Nanobody edits against an EfeO-type cupredoxin-like domain

The chemical problem at this site was how to grip a surface made largely of loops and short side chains. One stretch of the target, rich in serine and alanine, offered little bulk but had exposed backbone. Another set an acidic group beside valine, histidine and proline, so that charge and nonpolar surface lay close together. The target was an EfeO-type cupredoxin-like domain-containing protein from Euryarchaeota, and the binder was a 114-residue nanobody. Structures and outcomes here were all computed, with designs judged on their predicted interfaces and no affinity measured.

Target sequence: MTPDTAAAQAARSVTINIVAVDMAFDTDTITVPAGAEVTINLDNQDDSVPHNVSFYTDSSAARAIFIGDLITGPDKVTQTFTAPAEPGTYFFQCDVHPFMSGAFIVE

Starting nanobody: QVQLVESGGGLVQAEGSLRLSCLVSGDVSNFLSMGWYRQAPGKQREFVARIYLFDEIEYADSVRGRFTISKDNSKKTLYLQMGSLQPEDTAVYYCRLLSGKEYWGQGTQVTVSS

Structure prediction before any mutation:
């Protein structure tokens, strides 16, 4: 393995910290590099309320990129998935609270 | 193992009504939402209606006011009551269950003649 391969792997990894509290995510936008290995740290601070964060190709939620585990707060979960190879604007949401959503930007 | 079976499709004249059913079998103790999608020939599958875990309901703008989604938990059945049907509602209608992963039925054909 060459040094360039190791550097490319490091440049394609990203960690996203997202908080669910008061029936809202703390952001409406998540931005990652195309093809990155994404680590999502969901911190659900809503006592006795289930939340997840899932990623879809658009707001219809017809085609999943990654479906996150549902956790009941207060609780935390760490999950990993691969971002799309094609840059673009995609969609994320809590699958049980449709107003909790935002743009998943792949660049 | 979760399986979804749609029924109730058929041929109906414009302005008519149909009721679709989706029978859910298997263990679904952690479902997130259930819904209906449709696909006309040569088009992408599009969202129609969805019920979330806490009974919030969402409709596509094209069907709002004409279609009603409901469920009967004792019968493990999701329904779509379709009224004021138009030829552009012609499609294969699919039931979808989101529960840690996606489950899809095989679809039921709805054909609306003018």
């Amino acid at each position: 393995m060459t040094p360039d391969t190791a550097a490319a792997q490091a440049a394609r990894s990203v960690t996203i910290n997202i908080v669910a509290v008061d029936m809202a995510f703390d952001t409406d936008t998540i931005t990652v590099p195309a093809g990155a290995e994404v680590t999502i740290n969901l911190d659900n601070q809503d006592d006795s309320v289930p939340h997840n964060v899932s990623f879809y190709t658009d707001s219809s939620a017809a085609r999943a990129i990654f479906i996150g585990d549902l956790i009941t707060g207060p609780d935390k979960v760490t999950q990993t998935f691969t971002a799309p190879a094609e840059p673009g604007t995609y969609f994320f949401q809590c699958d049980v609270h449709p107003f909790m959503s935002g743009a998943f930007i792949v660049e | 193992q979760v399986q979804l079976v749609e029924s109730g499709g058929g041929l109906v004249q414009a302005e008519g009504s149909l009721r679709l059913s989706c029978l859910v079998s298997g263990d679904v103790s952690n479902f997130l939402s259930m819904g209906w999608y449709r696909q006309a020939p040569g088009k992408q599958r599009e969202f129609v209606a969805r019920i979330y875990l806490f009974d919030e309901i969402e409709y596509a703008d094209s069907v709002r006011g004409r279609f009603t989604i409901s469920k009967d938990n004792s019968k493990k059945t999701l329904y779509l009551q379709m009224g004021s049907l138009q030829p552009e509602d012609t499609a294969v209608y699919y039931c979808r269950l989101l529960s840690g992963k996606e489950y899809w039925g095989q679809g039921t054909q709805v054909t609306v003649s003018s």

Numbering runs sequentially along each chain and follows no antibody scheme. In the starting model, the binder's Tyr37, Arg50 and Arg96 hydrogen-bonded to the backbone of the target's Ser60 and Ala61. CDR1 and CDR2 lay against the target's loop from Asp95 to Pro98, and CDR3 rested on its Ile67. Each design was made from, and compared with, the best sequence up to that point, called the parent sequence.

The first design made the edit E56R in CDR2, where the binder's Glu56 had packed against the target's Pro98. In this model, the edit appeared to leave the binder worse at binding the target. The variant could not be placed with confidence, so its contacts were unknown. The reversed charge may have been unwelcome near the binder's own Arg50, or the longer side chain may have fitted poorly.

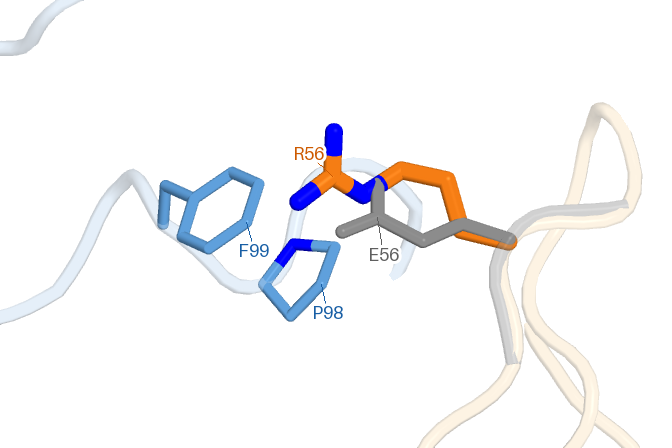
E56R near the target's Pro98 and Phe99, with the variant laid onto the earlier pose, the old side chain in gray, the new one in orange and target residues in blue. Throughout, dashed lines are the polar contacts of just the one model drawn; only those that persist from model to model count as bonds in the text.

L98Y changed a CDR3 leucine that had lain against the target's Ile67 and Asp95. Given this edit, the variant was expected to fall far short of the parent sequence in binding. No reliable pose emerged. A long, rigid phenol ring was probably too much for a space that had accommodated leucine.

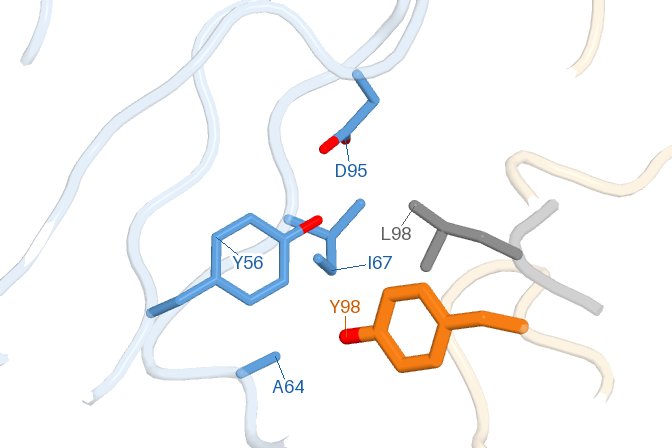
L98Y with the target's Tyr56, Ala64, Ile67 and Asp95.

Y52K replaced the CDR2 tyrosine that had packed on the target's Asp95 and Pro98. Carrying it, the binder was predicted to be severely impaired in binding, and the model settled on no trustworthy arrangement. Lysine might have paired with the aspartate, but any such attraction seemingly could not replace a flat ring against proline.

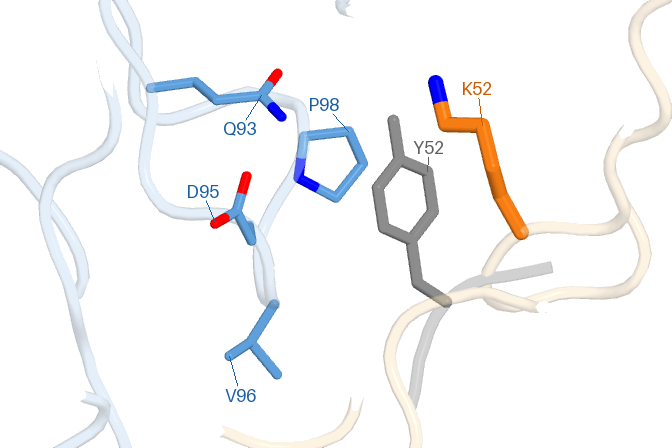
Y52K with the target's Gln93, Asp95, Val96 and Pro98.

G100S added a small side chain in CDR3, where glycine had only grazed the target's Ile67. The edit was likely a large improvement in predicted binding, and it entered the parent sequence. Ser100 still only brushed Ile67, although the binder's Arg96 now packed on the target's Ala62. The contacts explained little of the gain. Serine allows fewer backbone conformations than glycine and may have steadied the loop.

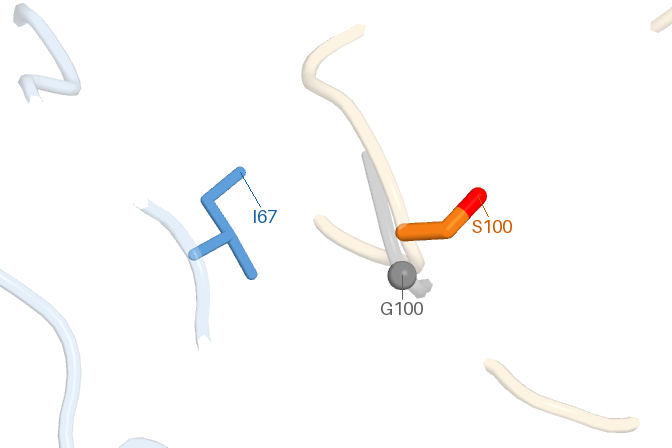
G100S beside the target's Ile67.

Y52F removed the hydroxyl from the binder's ring on target residues Asp95 and Pro98. The binder with this edit was modelled as a comparable hit to the parent sequence, which kept its tyrosine. Phe52 packed on the same residues, suggesting that the ring did the work and the hydroxyl added little.

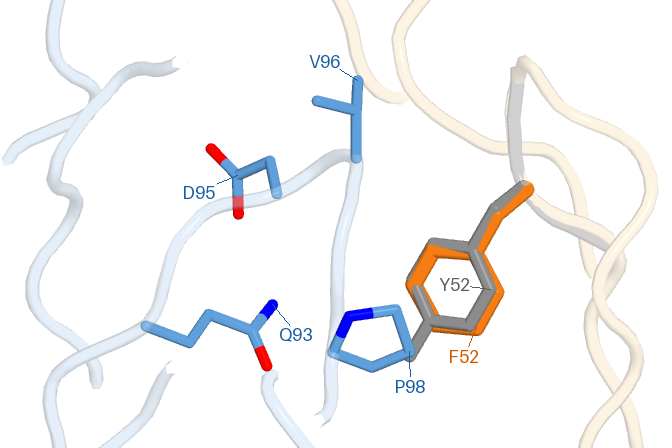
Y52F with the target's Gln93, Asp95, Val96 and Pro98.

The next design combined F54I in CDR2 with E102R in CDR3. Phe54 had packed on the target's Pro50 and Val96, and Glu102 had by then formed a hydrogen bond to the backbone of its Ala64. In this model, the pair appeared to leave the binder much worse at binding, with no dependable pose. Arginine would have brought positive charge near the target's Arg63, and isoleucine branches close to the backbone, but the two effects could not be separated.

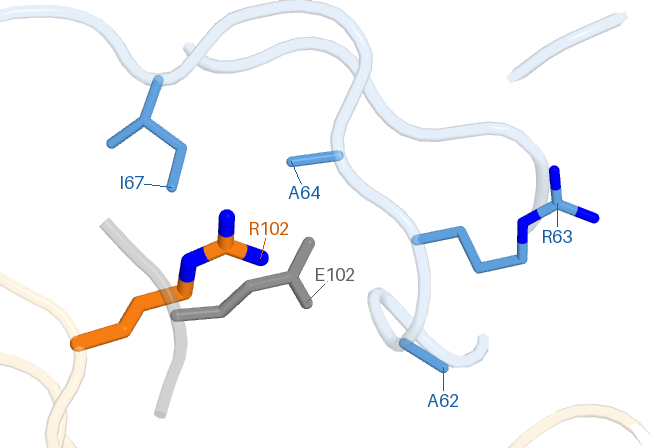
E102R with the target's Ala62, Arg63, Ala64 and Ile67.

Y52F was then paired with R96D. The binder's Tyr52 had rested on the target's Asp95 and Pro98, while Arg96, in CDR3, had hydrogen-bonded to the backbone of Ala61 and packed on Ala62. The variant was expected to fall well below the parent sequence in binding. Its placement was uncertain. Since Y52F alone had been neutral, R96D was the probable cause: aspartate is short and cannot donate a hydrogen bond to a backbone carbonyl.

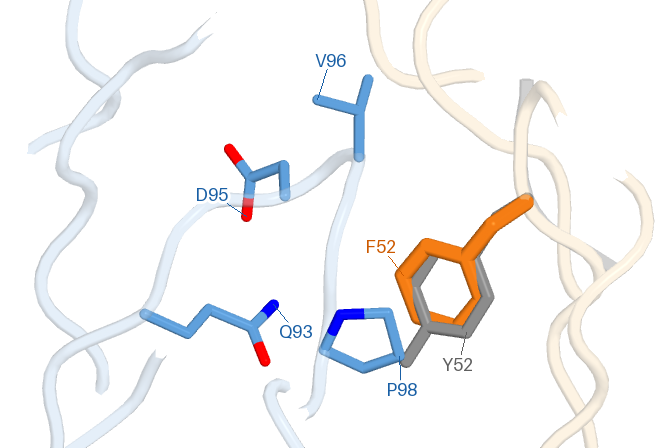
Y52F, from the design also carrying R96D, with the target's Gln93, Asp95, Val96 and Pro98.

R96M put a long, uncharged side chain in place of the same arginine at the target's Ala61 and Ala62. Carrying it, the binder was greatly impaired in computed binding. Met96 made no lasting contact, and the binder's Tyr37 lost its hydrogen bond to the target's Ser60, though Glu56 picked up the target's Phe99. Length alone seemed insufficient, and arginine's polar tip may have held the neighbouring interactions in register.

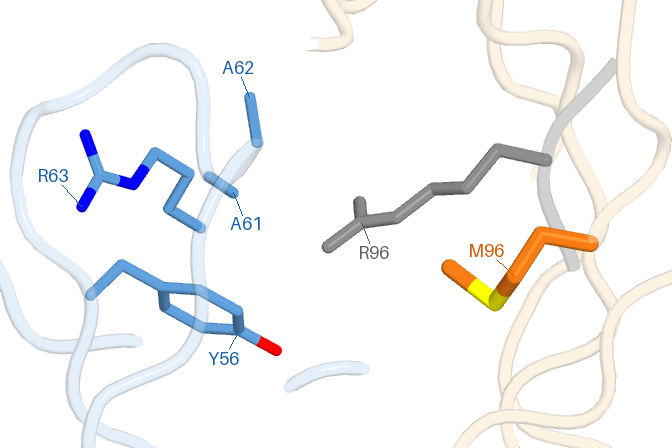
R96M with the target's Tyr56, Ala61, Ala62 and Arg63.

R50S shortened the CDR2 arginine that had hydrogen-bonded to the backbone of the target's Ser60. This was likely a major setback for predicted binding. Ser50 had no stable contact with the target, and the binder's Arg96 stopped packing on Ala62, while Glu102 gained packing on Ala64. Serine can donate a hydrogen bond, but presumably could not reach far enough here.

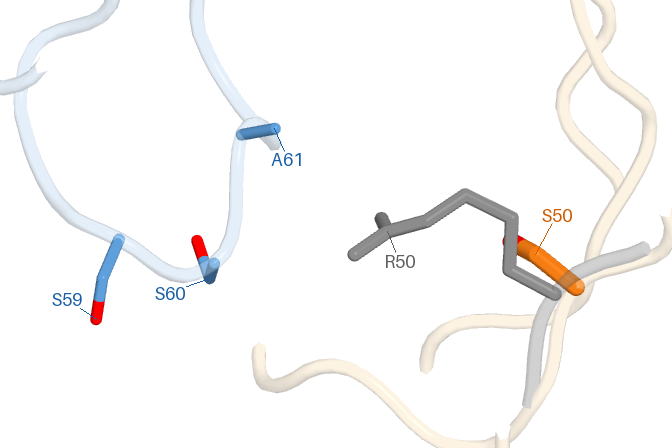
R50S with the target's Ser59, Ser60 and Ala61.

S99E and S100L together enlarged adjacent CDR3 serines, each of which had skimmed the target's Ile67. The resulting binder was modelled as a far weaker hit than the parent sequence, and no convincing pose was found. Such light contacts did not account for the loss. Either edit might have disturbed the shape of the loop.

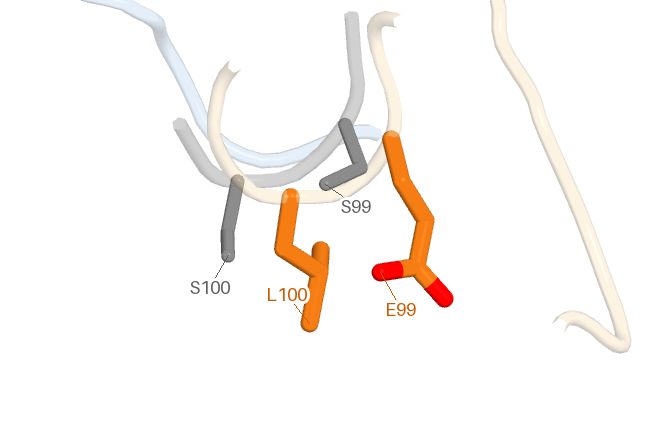
S99E and S100L, with no target residue close enough to be drawn.

F54Y added a hydroxyl to the CDR2 ring that had packed on the target's Pro50 and Val96. In this model, it appeared to leave the binder worse at binding. Tyr54 kept those contacts and also reached the target's His97, so touching more of the target did not itself help. The extra length, or a polar group without a partner, may have suited this largely nonpolar patch poorly.

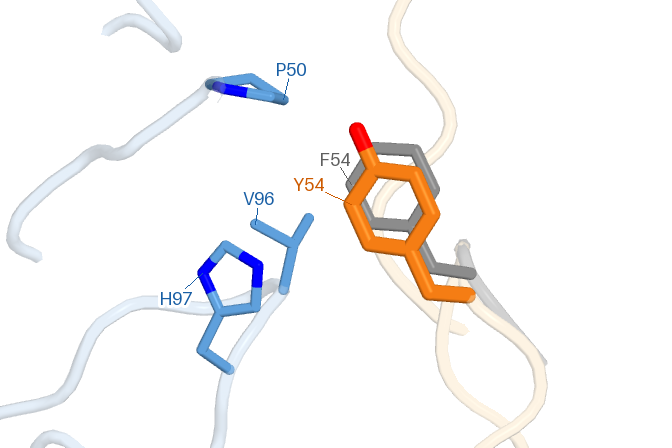
F54Y with the target's Pro50, Val96 and His97.

L53I in CDR2 came with S99V in CDR3. Leu53 had packed on the target's Val96, and Ser99 had been at the fringe of its Ile67. Given both edits, the variant was expected to bind far less well than the parent sequence. The model could not position it reliably. Both new residues branch at the beta carbon, which can strain a turn, but neither was tested alone.

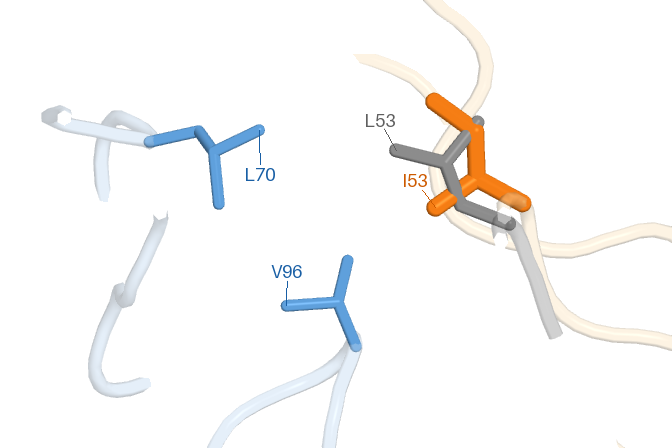
L53I with the target's Leu70 and Val96.

F54L exchanged the binder's ring on target residues Pro50 and Val96 for a smaller aliphatic side chain. Carrying it, the binder was improved in predicted binding, and the edit joined G100S in the parent sequence. Leu54 packed on Pro50 and His97, while the binder's Tyr52 gained Val96 and Tyr37 gained packing on Ser60. Less bulk may have let the surfaces settle together. The earlier isoleucine was no fair comparison, having come with E102R.

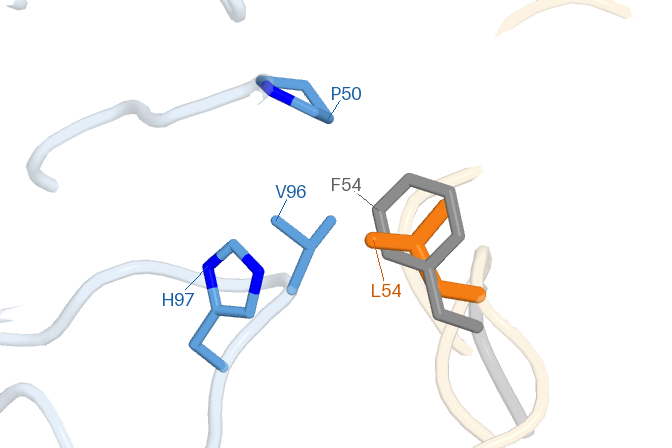
F54L with the target's Pro50, Val96 and His97.

N30F placed an aromatic ring in CDR1, where asparagine had made no persistent contact with the target. The edit was likely a severe setback for modelled binding. It yielded no credible pose, and there was no lost contact at this position to explain why. Asn30 may have supported the loop's conformation, or the ring may have got in the way.

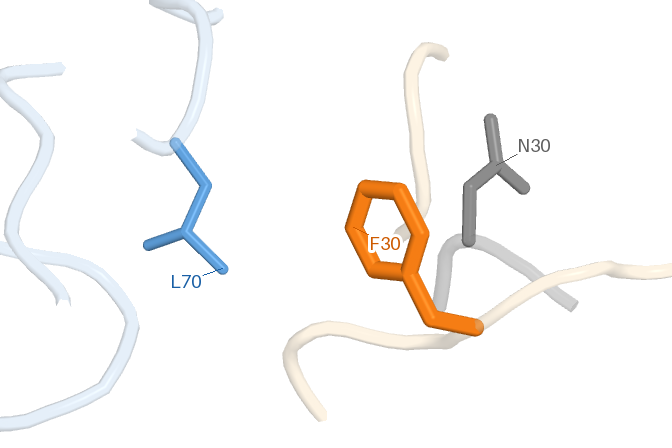
N30F near the target's Leu70.

L98V trimmed the CDR3 leucine spanning the target's Ile67 and Asp95. The binder with this edit was predicted to be a much weaker hit than the parent sequence. Val98 still packed on Ile67 but no longer reached Asp95. Taken with the tyrosine result, this suggested a closely sized space in which valine was too short and an aromatic ring too large.

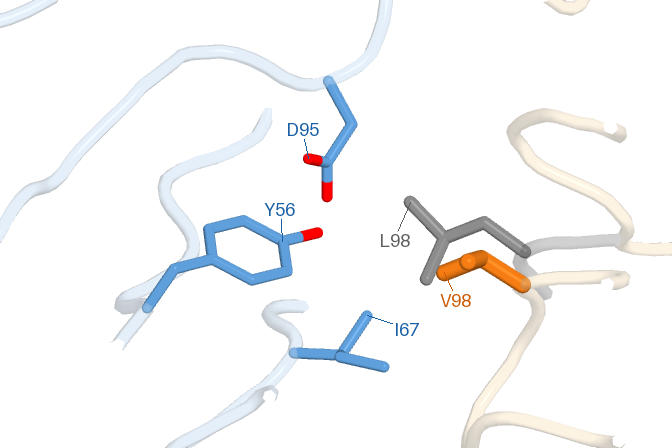
L98V with the target's Tyr56, Ile67 and Asp95.

S33Q in CDR1 was combined with E102I in CDR3. Ser33 had no steady partner on the target, while Glu102 had packed on Arg63 and hydrogen-bonded to the backbone of Ala64. In this model, the edits appeared to leave the binder far better at binding, and both were carried forward. Gln33 hydrogen-bonded to the backbone of the target's Asp95, Ile102 packed on Ala64, and the binder's Tyr52 gained His97. Glutamine plausibly bridged a gap that serine could not, and isoleucine offered a nonpolar face to alanine, but the credit could not be divided.

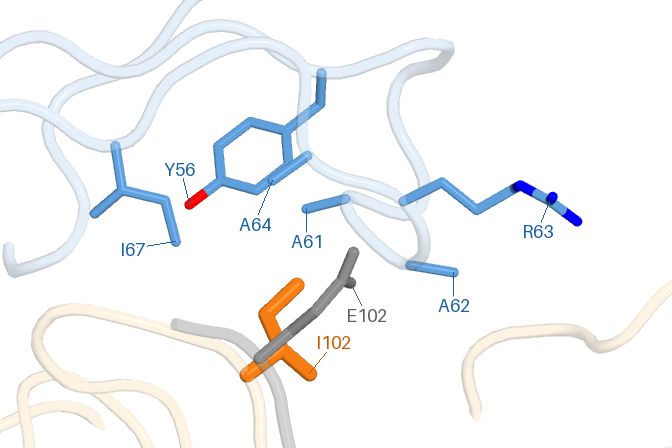
E102I with the target's Tyr56, Ala61, Ala62, Arg63, Ala64 and Ile67.

Y52T and E56D shortened two CDR2 side chains. Tyr52 had covered the target's loop from Asp95 to Pro98, and Glu56 had packed on Pro98. The variant was expected to fall short of the parent sequence in binding. Thr52 hydrogen-bonded to the backbone of Val96 and packed on Val96 and Pro98, while Asp56 only brushed Val96, His97 and Phe99. The binder's Leu54 gained packing on Val96 and His97, but Leu32 lost Val96. The new hydrogen bond apparently did not repay the pair's reduced coverage.

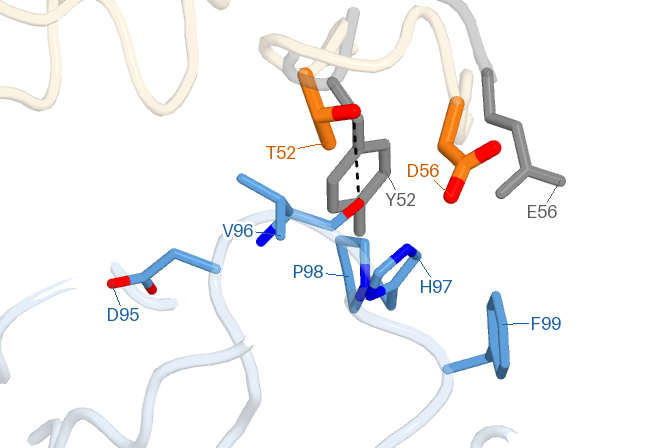
Y52T and E56D with the target's Asp95, Val96, His97, Pro98 and Phe99.

R50L and Y52L replaced the binder's hydrogen bond donor to the target's Ser60 and its ring along Asp95 to Pro98. Carrying both, the binder was predicted to be heavily impaired in binding. Leu50 made no consistent contact and Leu52 kept only Pro98. The binder's Tyr37 also lost its packing on Ser60, and Glu56 lost Pro98. Either edit could have contributed, since leucine supplies neither a side-chain donor nor a broad, flat face.

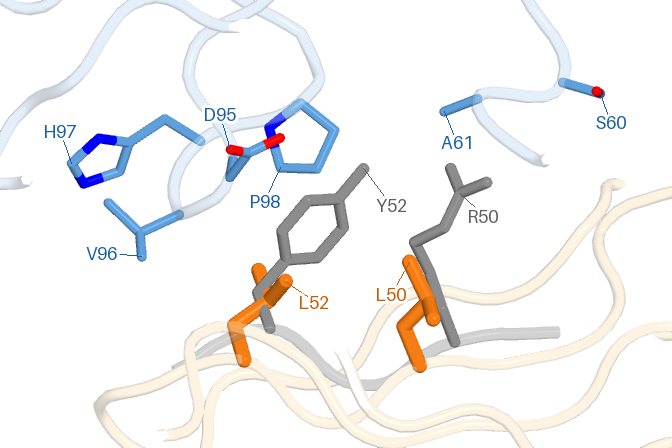
R50L and Y52L with the target's Ser60, Ala61 and the loop from Asp95 to Pro98.

L98R and S99T altered CDR3, where Leu98 had packed on the target's Ile67 and Asp95, and Ser99 had lightly met Ile67. The pair was likely a large setback for computed binding, and gave no secure pose. Arginine was perhaps too long and polar for the leucine's place, despite the nearby aspartate, though the threonine could also have been responsible.

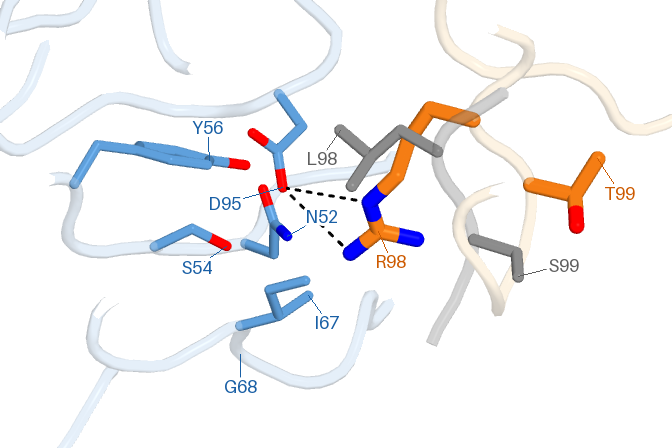
L98R and S99T with the target's Asn52, Ser54, Tyr56, Ile67, Gly68 and Asp95.

The best design overall carried S33Q, F54L, G100S and E102I. It was predicted to bind far better than the starting nanobody, with a confidently modelled interface.

Final nanobody: QVQLVESGGGLVQAEGSLRLSCLVSGDVSNFLQMGWYRQAPGKQREFVARIYLLDEIEYADSVRGRFTISKDNSKKTLYLQMGSLQPEDTAVYYCRLLSSKIYWGQGTQVTVSS

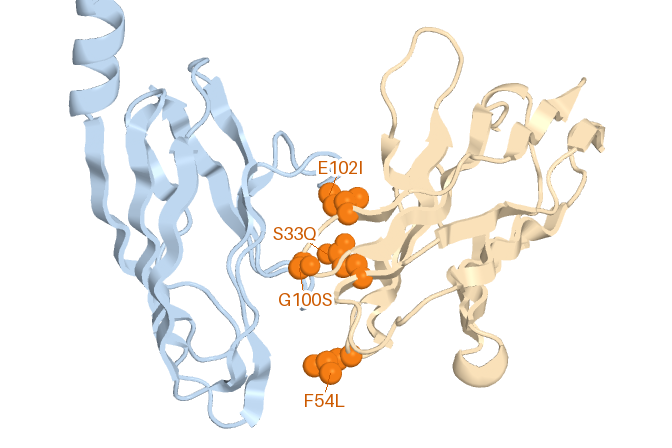
The whole final complex, with the target in pale blue, the binder in pale orange and the side chains that differ from the start as orange spheres.

The predictions favored a binder that reached the target's backbone with long polar side chains. Arg50 and Arg96 served this purpose at the target's Ser60 and Ala61, supported by framework residue Tyr37, with Phe47 and Trp104 packing on Ser60 and Ala62. Gln33 did the same at the target's Asp95, although its benefit was seen only together with Ile102, which lay against Ala64.

Elsewhere the predictions favored closely fitted nonpolar surface: an aromatic ring at binder position 52 over the target's Asp95 to Pro98, leucine at 54 against Pro50, and leucine at 98 between Ile67 and Asp95. Leu32 and Leu53 on the target's Val96 and Glu56 on its Pro98 completed the patch, and serine was preferred to glycine at binder position 100.

They argued against replacing either arginine, resizing Leu98, or putting an aromatic ring at position 30 or tyrosine at 54. Every design that introduced a positive charge fared worse in the model, even near the target's Asp95. So did every design that changed the binder's Ser99, though that residue was never edited alone.